# Tuning a nanobody against a VapC ribonuclease

Our starting design is a 117-residue nanobody that sits against a largely helical face of a VapC family PIN domain ribonuclease from the Bacteroidota/Chlorobiota group. All structures and binding changes here are computed predictions, with nothing measured at the bench.

Target sequence: MEEPMRRGFDTGYFVKYATGELSELHRQALRDLAVEDRRGVANGLVIYELKKLGYRGVLDMEDAEWLAEIVGDACEVDRYLSDSFLDEAARLSHGNDLSMADAMMLATALRHDADELYTTDHDLLAYEGPIEVVLV

Starting nanobody: EVQLVESGGGLVQPGRSLTLSCAASGFKSSPDLMGWYRQAPGKQRELVAAILYDVIKYADSVKGRFTISRDNAKNSIYLQMNSLRPEDTALYYCAAGQFSTDFDDYWGQGTQVTVSS

Co-folded model of the target and the binder:
Amino acid sequence: MEEPMRRGFDTGYFVKYATGELSELHRQALRDLAVEDRRGVANGLVIYELKKLGYRGVLDMEDAEWLAEIVGDACEVDRYLSDSFLDEAARLSHGNDLSMADAMMLATALRHDADELYTTDHDLLAYEGPIEVVLV
Amino acid sequence: EVQLVESGGGLVQPGRSLTLSCAASGFKSSPDLMGWYRQAPGKQRELVAAILYDVIKYADSVKGRFTISRDNAKNSIYLQMNSLRPEDTALYYCAAGQFSTDFDDYWGQGTQVTVSS
């Protein structure tokens, strides 16, 4: 039996989705899941970051709220901070020189056994583990 | 430490032009967001223009008159302000942030732009 592809997505992915800056290939990564009635994986920090962009005026607040809703519909949004998760995120942050948010996003992808993590952050390319980091 | 230093503000007549500059130092990697905000007396700070990755956004009130640009070699951004109006009078702030972090909200001290006849 073939295992379905599991995909994580960060804030930058969704911002580029909304602004039209994704290639058709990268846009298709989320759409293919939806066609199969499946969801991606995102850390709850994505919701926070999108709303903050709205309050800062970088996104219109209506667009920020709409995009946060899209994330919740398209992804399983992981909001749990267990001790083991925090330990893994800290190790990833230290070992790969990643920000807290990048490390948490990567740790979330690992917790959900993601095959790929779609990101705009070049810093995540330092990661050499089992998840393929896809720079969009 | 991260520092943002604005320059180029001043007093100008309506219809004239002004260029603001912001020099950034102390960043480990290029910020995802750099931009200009302004605050007029008695008003809340508002976005003027921003560069978010490769996408440029302008406030509706400045579209067609202002142009934001970035010089990655100098780690600097600029705001070219043409056809200035009295309502553009404000303290202009340079700002920078990273999406995938705590949103390290770095702000300059501001440079005053006054448009008056």
């Amino acid at each position: 039996m073939e295992e379905p592809m599991r995909r994580g997505f960060d804030t930058g992915y969704f911002v580029k989705y909304a602004t039209g800056e994704l290639s058709e290939l990268h846009r298709q990564a989320l759409r293919d899941l939806a066609v199969e009635d499946r969801r991606g994986v995102a850390n709850g920090l994505v919701i926070y970051e999108l709303k903050k962009l709205g309050y800062r005026g970088v996104l219109d607040m209506e667009d920020a709220e709409w995009l946060a809703e899209i994330v919740g519909d398209a992804c399983e949004v992981d909001r749990y901070l267990s001790d083991s998760f925090l330990d893994e995120a800290a190790r990833l942050s230290h070992g790969n020189d990643l920000s807290m948010a990048d490390a948490m996003m990567l740790a979330t992808a690992l917790r959900h056994d993601a095959d790929e993590l779609y990101t705009t952050d070049h810093d995540l390319l330092a990661y050499e583990g089992p998840i393929e980091v896809v720079l969009v | 430490e991260v520092q943002l230093v604005e320059s180029g503000g001043g007093l100008v007549q309506p219809g004239r032009s002004l260029t603001l500059s912001c020099a950034a130092s102390g960043f480990k990697s290029s910020p995802d967001l750099m931009g200009w905000y302004r605050q007029a007396p008695g008003k809340q700070r508002e976005l003027v223009a921003a560069i978010l990755y490769d996408v440029i956004k302008y406030a509706d009130s400045v579209k067609g008159r202002f142009t934001i640009s970035r010089d990655n070699a100098k780690n600097s951004i600029y705001l070219q302000m043409n056809s200035l109006r009295p309502e553009d009078t404000a303290l202009y702030y340079c700002a920078a942030g990273q999406f995938s972090t705590d949103f390290d909200d770095y702000w300059g001290q501001g440079t005053q732009v006054t448009v008056s006849s």

Residues are numbered sequentially along each chain, without an antibody numbering scheme. The binder's CDR1 reaches target Asp97 and Val58, while CDR2 lies across target Val15, Thr19 and Val58. CDR3 touches the target from Ser99 to Asp102 and meets its basic pair, Lys52 and Arg56.

## Mutant 1

Q: Binder Asp54, in CDR2, sits near the like-charged target Glu21. Does D54E compromise binding relative to the starting design?

A: No, it is a predicted improvement and becomes the current lead. The longer Glu54 still neighbours that negative charge, and binder Tyr53 loses its packing against target Gly12, so the contacts do not explain the gain.

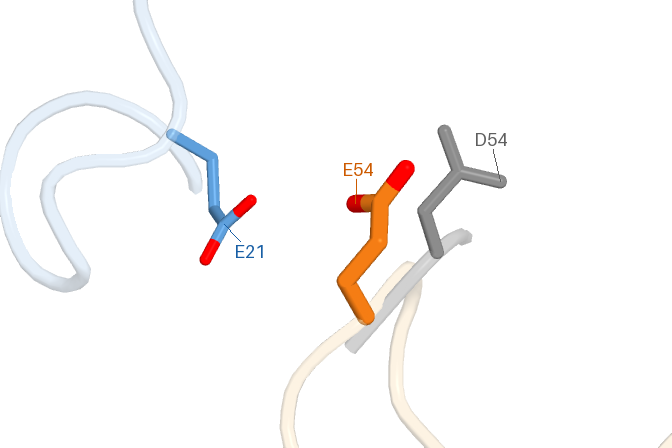
D54E near target Glu21, with the old side chain gray, the new one orange and target residues blue. These views use one predicted model apiece and draw its polar contacts as dashes; the text follows the consensus of the predictions, so the two can differ.

## Mutant 2

Q: Binder Lys28, in CDR1, forms a salt bridge with target Asp97 and hydrogen-bonds to its backbone. Which way does K28Y shift affinity?

A: Downward; predicted affinity drops. The mutant cannot be placed reliably, probably because neutral tyrosine cannot replace the charge pairing.

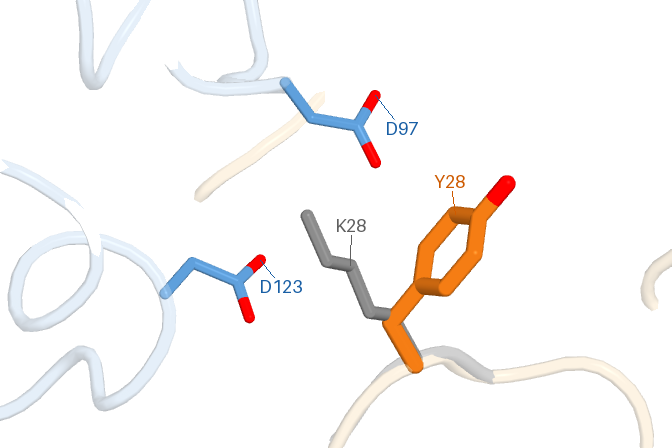
K28Y laid onto the earlier design's pose, beside target Asp97 and Asp123.

## Mutant 3

Q: Binder Lys57, in CDR2, forms a salt bridge with target Asp60. How does K57D look for binding?

A: Very poor: modelled binding deteriorates sharply, and no dependable pose emerges. Reversing the charge likely turns attraction into repulsion.

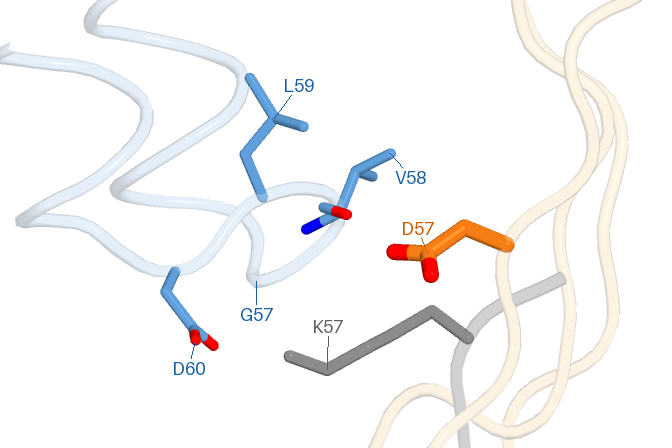
K57D beside target Gly57, Val58, Leu59 and Asp60.

## Mutant 4

Q: K57S puts a small, neutral side chain in place of the same lysine opposite target Asp60. Is complex formation favoured or disfavoured?

A: Disfavoured in the prediction, with the binder's placement uncertain. Serine brings no repelling charge, which suggests that losing the salt bridge is costly in itself.

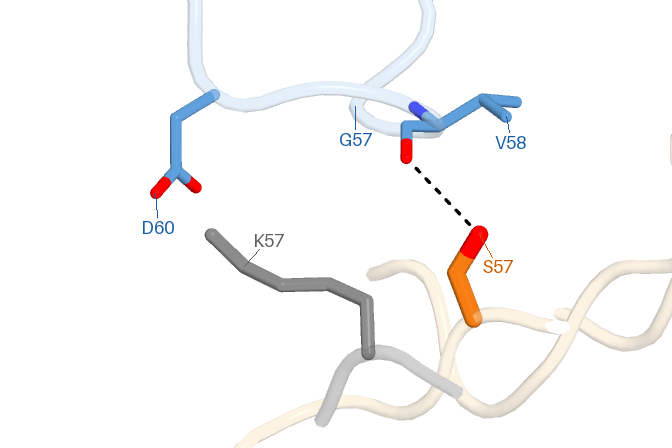
K57S with target Gly57, Val58 and Asp60.

## Mutant 5

Q: Binder Thr101, in CDR3, rests against target Met100. Does T101I compromise binding relative to the current lead?

A: No, predicted binding is about the same, and threonine stays. Isoleucine only grazes target Glu49 and Ala101, so its added hydrophobic surface probably finds little use.

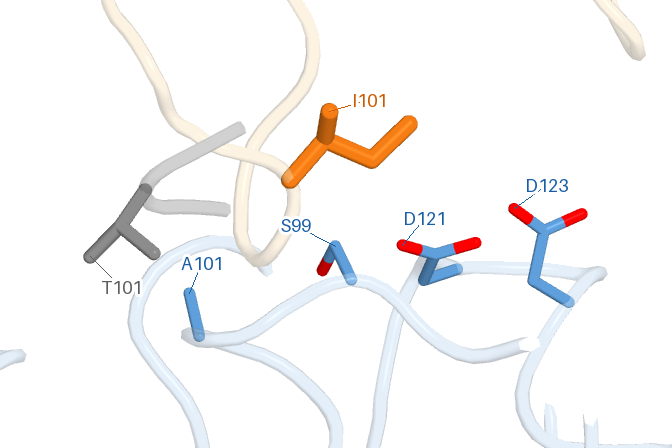
T101I, with the old binder laid onto the new pose, near target Ser99, Ala101, Asp121 and Asp123.

## Mutant 6

Q: Binder Leu52, in CDR2, nestles against target Val15 and Val58. In which direction does L52F move affinity?

A: Steeply downward, by prediction. There is no trustworthy pose to inspect, but a rigid aromatic ring may be too bulky for a space that suits leucine.

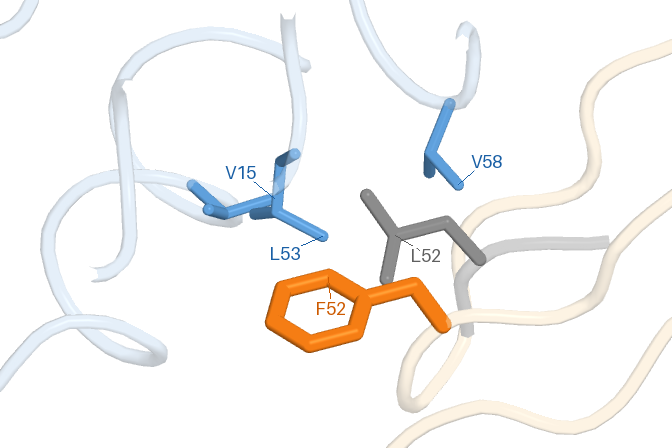
L52F among target Val15, Leu53 and Val58.

## Mutant 7

Q: Binder Asp104, in CDR3, makes a salt bridge to target Lys52. How does D104Y look for binding?

A: Very poor: predicted binding is far weaker, with no clear docking arrangement. The target's basic patch likely prefers a compact acid to a large neutral ring.

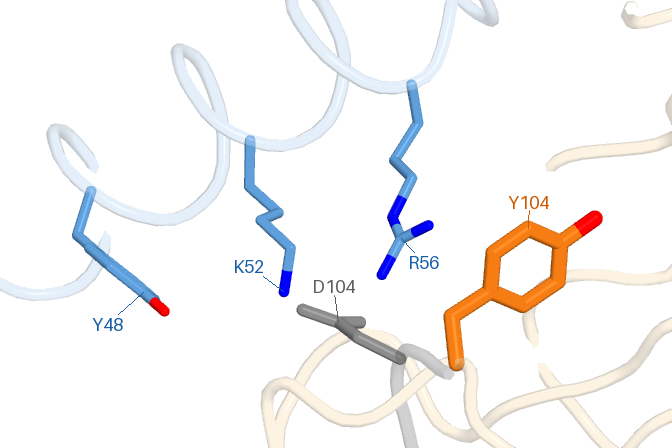
D104Y near target Tyr48, Lys52 and Arg56.

## Mutant 8

Q: Return to binder Lys57 and its bridge to target Asp60. Does K57H favour or disfavour the complex?

A: It is predicted to disfavour it, and the pose is left in doubt. Histidine, shorter and mostly uncharged at neutral pH, probably cannot sustain the bridge.

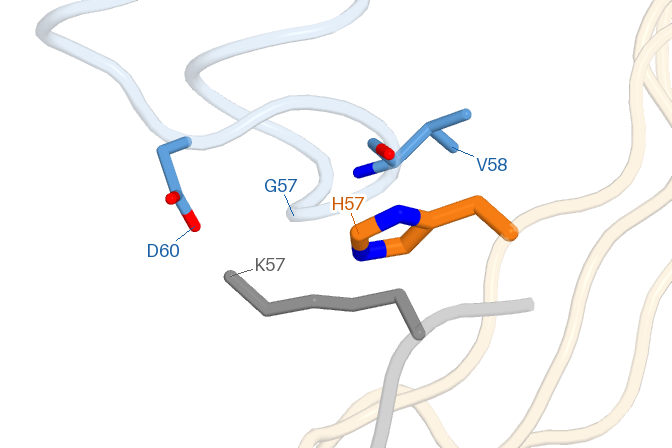
K57H beside target Gly57, Val58 and Asp60.

## Mutant 9

Q: Binder Asp105, in CDR3, also pairs with the charge of target Lys52. Does D105I compromise binding?

A: Yes, severely in the prediction, which gives no reliable placement. Isoleucine presumably leaves the basic patch facing a greasy side chain where it had a complementary charge.

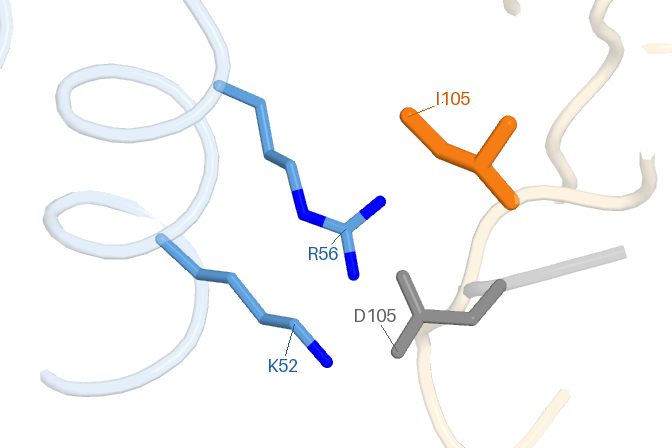
D105I opposite target Lys52 and Arg56.

## Mutant 10

Q: Binder Leu33, in CDR1, leans on target Val58. Which way does L33Y shift affinity?

A: Upward; predicted affinity rises, and L33Y joins D54E in the current lead. Tyrosine reaches target Leu53 as well as Val58. Binder Tyr37 and Ala50 gain packing against target Arg56 and Val58 respectively, and binder Lys57 hydrogen-bonds to the backbone of target Gly57, although binder Tyr53 stops packing against target Thr120. The ring likely covers the hydrophobic patch more fully and helps its neighbours settle.

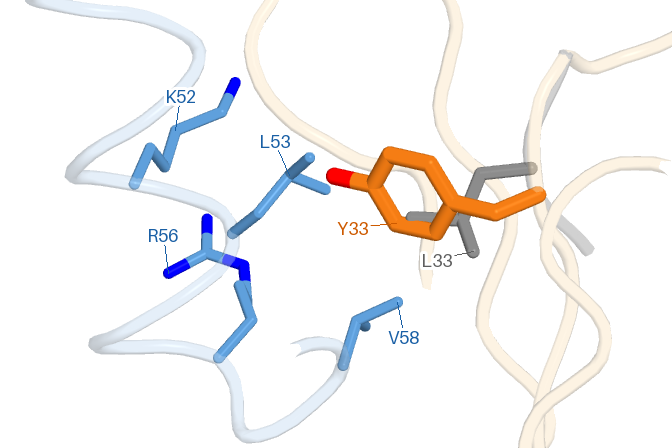
L33Y with target Lys52, Leu53, Arg56 and Val58.

## Mutant 11

Q: Binder Ser100, in CDR3, touches target Met105, and its backbone hydrogen-bonds to target Glu49 and Ser99. How does S100T look?

A: Poor; modelled binding deteriorates. Threonine keeps target Ser99 and bonds to target Asp102 and Asp121, but gives up Glu49 and Met105. Binder Phe103 gains contact with target Met100, while binder Asp102 loses its hold on target Ser99 and Met100, and binder Asp104 its bridge to target Lys52. Branching next to the backbone may push the loop into a less suitable shape.

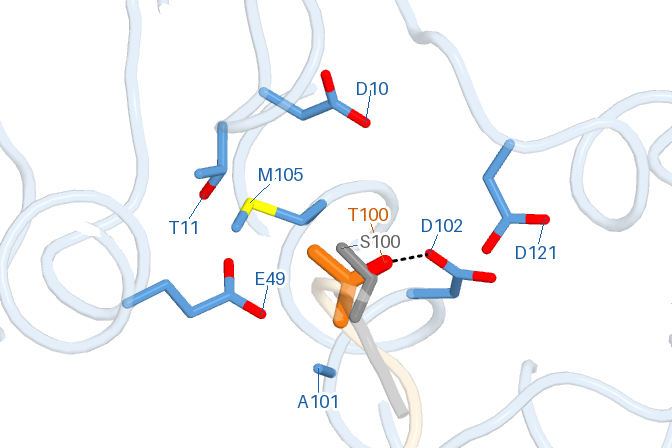
S100T amid target Glu49, Asp102, Met105 and Asp121.

## Mutant 12

Q: Binder Phe99, in CDR3, is surrounded by target Thr11, Gly12, Val15, Glu49 and Leu53. Is complex formation favoured or disfavoured by F99Y?

A: Disfavoured, as computed. The ring keeps the same neighbours, while contacts shift elsewhere: binder Phe103 gains some, and binder Ala50, Ser100 and Asp102 lose some. The likely cost is burying a hydroxyl without a hydrogen-bond partner.

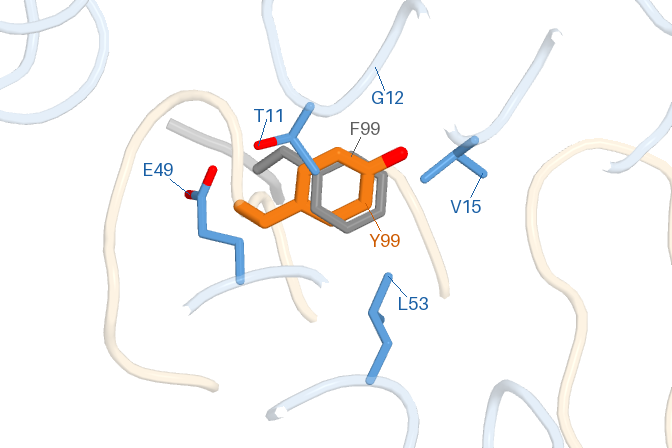
F99Y among target Thr11, Gly12, Val15, Glu49 and Leu53.

## Mutant 13

Q: Binder Tyr33 now spans target Leu53 and Val58. Does Y33V compromise binding relative to the current lead?

A: Yes, predicted binding weakens. Valine reaches only target Val58. CDR3 also shifts, gaining contacts at Phe103 but losing some at Phe99, Ser100 and Asp102. Like the original leucine, valine seems too small to cover the patch.

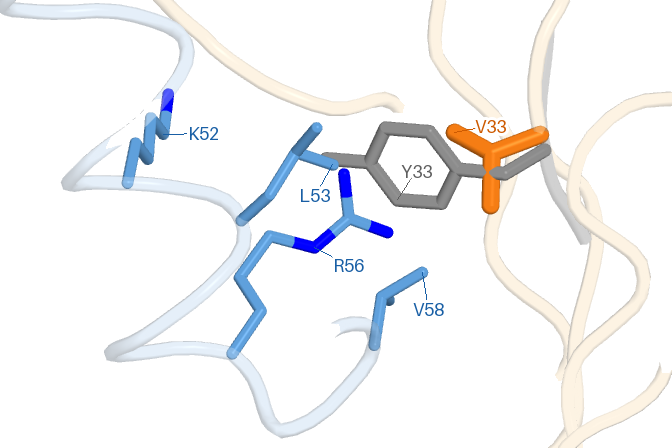
Y33V with target Lys52, Leu53, Arg56 and Val58.

## Mutant 14

Q: Take binder Ser100 again, in contact with target Glu49, Ser99 and Met105. In which direction does S100Q move affinity?

A: Neither; expected affinity is about unchanged, so serine stays. Glutamine preserves those contacts, touches target Ala101 and hydrogen-bonds to target Asp10 and Asp102. With no branch near the backbone it seems to fit, but the new bonds may only repay the cost of shedding water.

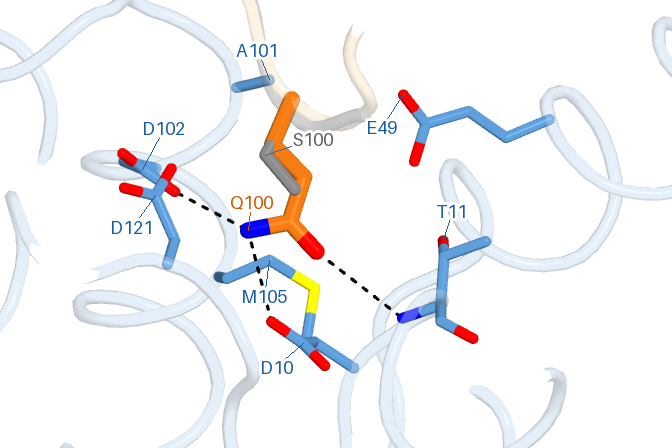
S100Q near target Asp10, Glu49, Ala101, Asp102 and Met105.

## Mutant 15

Q: Binder Val55, in CDR2, lies against target Thr19. How does V55Y look for binding?

A: Promising: predicted binding improves, and the current lead takes on this mutation. Tyrosine keeps target Thr19, adds target Leu59 and hydrogen-bonds through its backbone to target Glu21. Binder Tyr53 regains packing against target Gly12 and Thr120. In CDR3, the Phe103 backbone bonds to target Tyr48, though other contacts go, including binder Asp104's bridge to target Lys52. The ring's broader reach plausibly explains the gain.

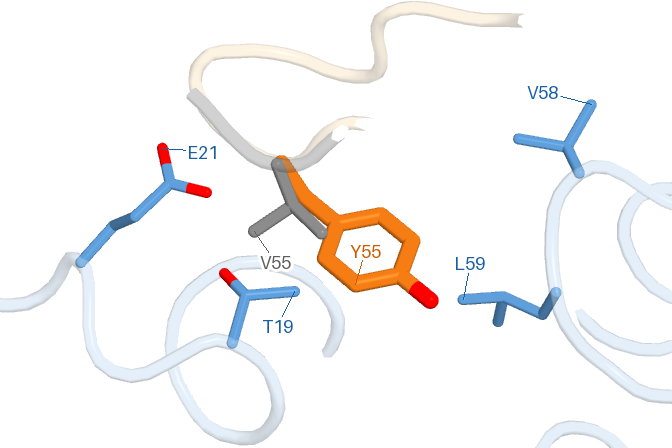
V55Y beside target Thr19, Glu21, Val58 and Leu59.

## Mutant 16

Q: Binder Lys57 now bonds to the backbone of target Gly57, touches target Val58 and pairs with target Asp60. Does K57W favour or disfavour the complex?

A: It strongly disfavours it in the prediction, and no convincing pose results. Tryptophan removes the charge and probably crowds this target loop too.

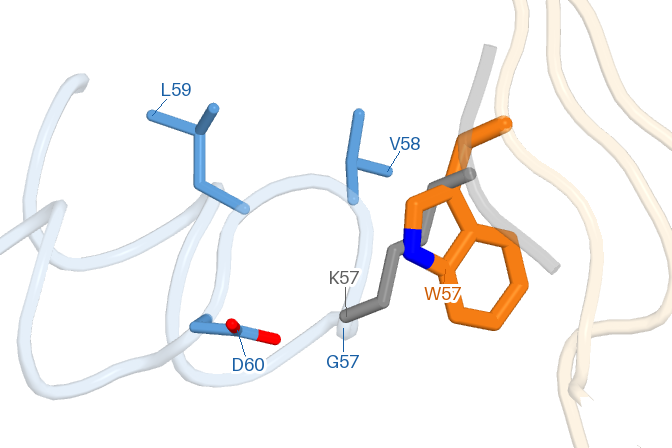
K57W with target Gly57, Val58, Leu59 and Asp60.

## Mutant 17

Q: Binder Phe103, in CDR3, rests on target Leu45, Tyr48 and Met100, with its backbone bonded to target Tyr48 and Lys52. Does F103I compromise binding?

A: No, it is predicted to roughly match the current lead, which keeps phenylalanine. Only the backbone bond to target Lys52 survives, so the ring's packing apparently contributes less than its extent suggests.

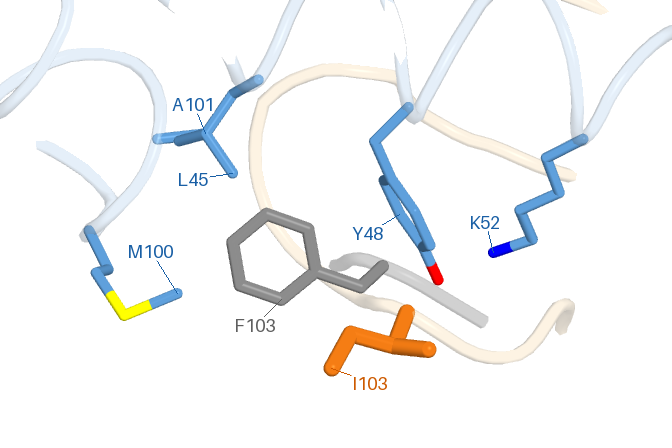
F103I near target Leu45, Tyr48, Lys52 and Met100.

## Mutant 18

Q: K57R puts arginine in place of the binder lysine that meets target Gly57, Val58 and Asp60. Which way does affinity shift?

A: Neither way; predicted affinity is about the same, and lysine stays. Arginine keeps the bond to target Gly57 and the bridge to Asp60, while packing against Leu59 and Asp60 instead of Val58. As the only tolerated replacement tried here, it points to a need for a long, positive side chain.

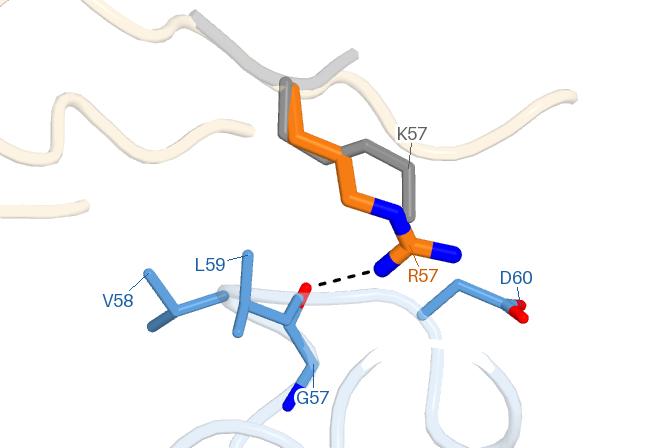
K57R beside target Gly57, Val58, Leu59 and Asp60.

## What this target wants

The best design overall is L33Y/D54E/V55Y. It is predicted to bind far better than the start, with moderate confidence in the modelled interface.

Final nanobody: EVQLVESGGGLVQPGRSLTLSCAASGFKSSPDYMGWYRQAPGKQRELVAAILYEYIKYADSVKGRFTISRDNAKNSIYLQMNSLRPEDTALYYCAAGQFSTDFDDYWGQGTQVTVSS

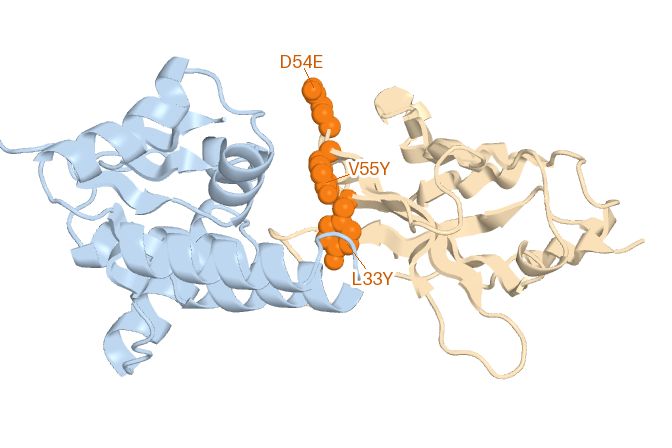
The final complex, with the target pale blue, the binder pale orange and the L33Y/D54E/V55Y side chains as orange spheres.

The predictions favour matched charges: binder Lys28 facing target Asp97, lysine or arginine at binder position 57 facing target Asp60, and binder Asp104 and Asp105 facing the target's Lys52 and Arg56 patch. Every mutation that removes one of these charges fares worse.

Around target Val15, Leu53 and Val58, they favour closely fitted hydrophobic packing from binder Leu52 and Phe99, with tyrosines at binder positions 33 and 55 widening the covered surface. Glutamate is preferred to aspartate at binder position 54, for no evident reason.

In the binder, the predictions argue against a ring at 52, a hydroxyl on the ring at 99, a small side chain at 33 and branching near the backbone at 100. Glutamine at 100 and isoleucine at 101 or 103 are tolerated, but bring no predicted gain.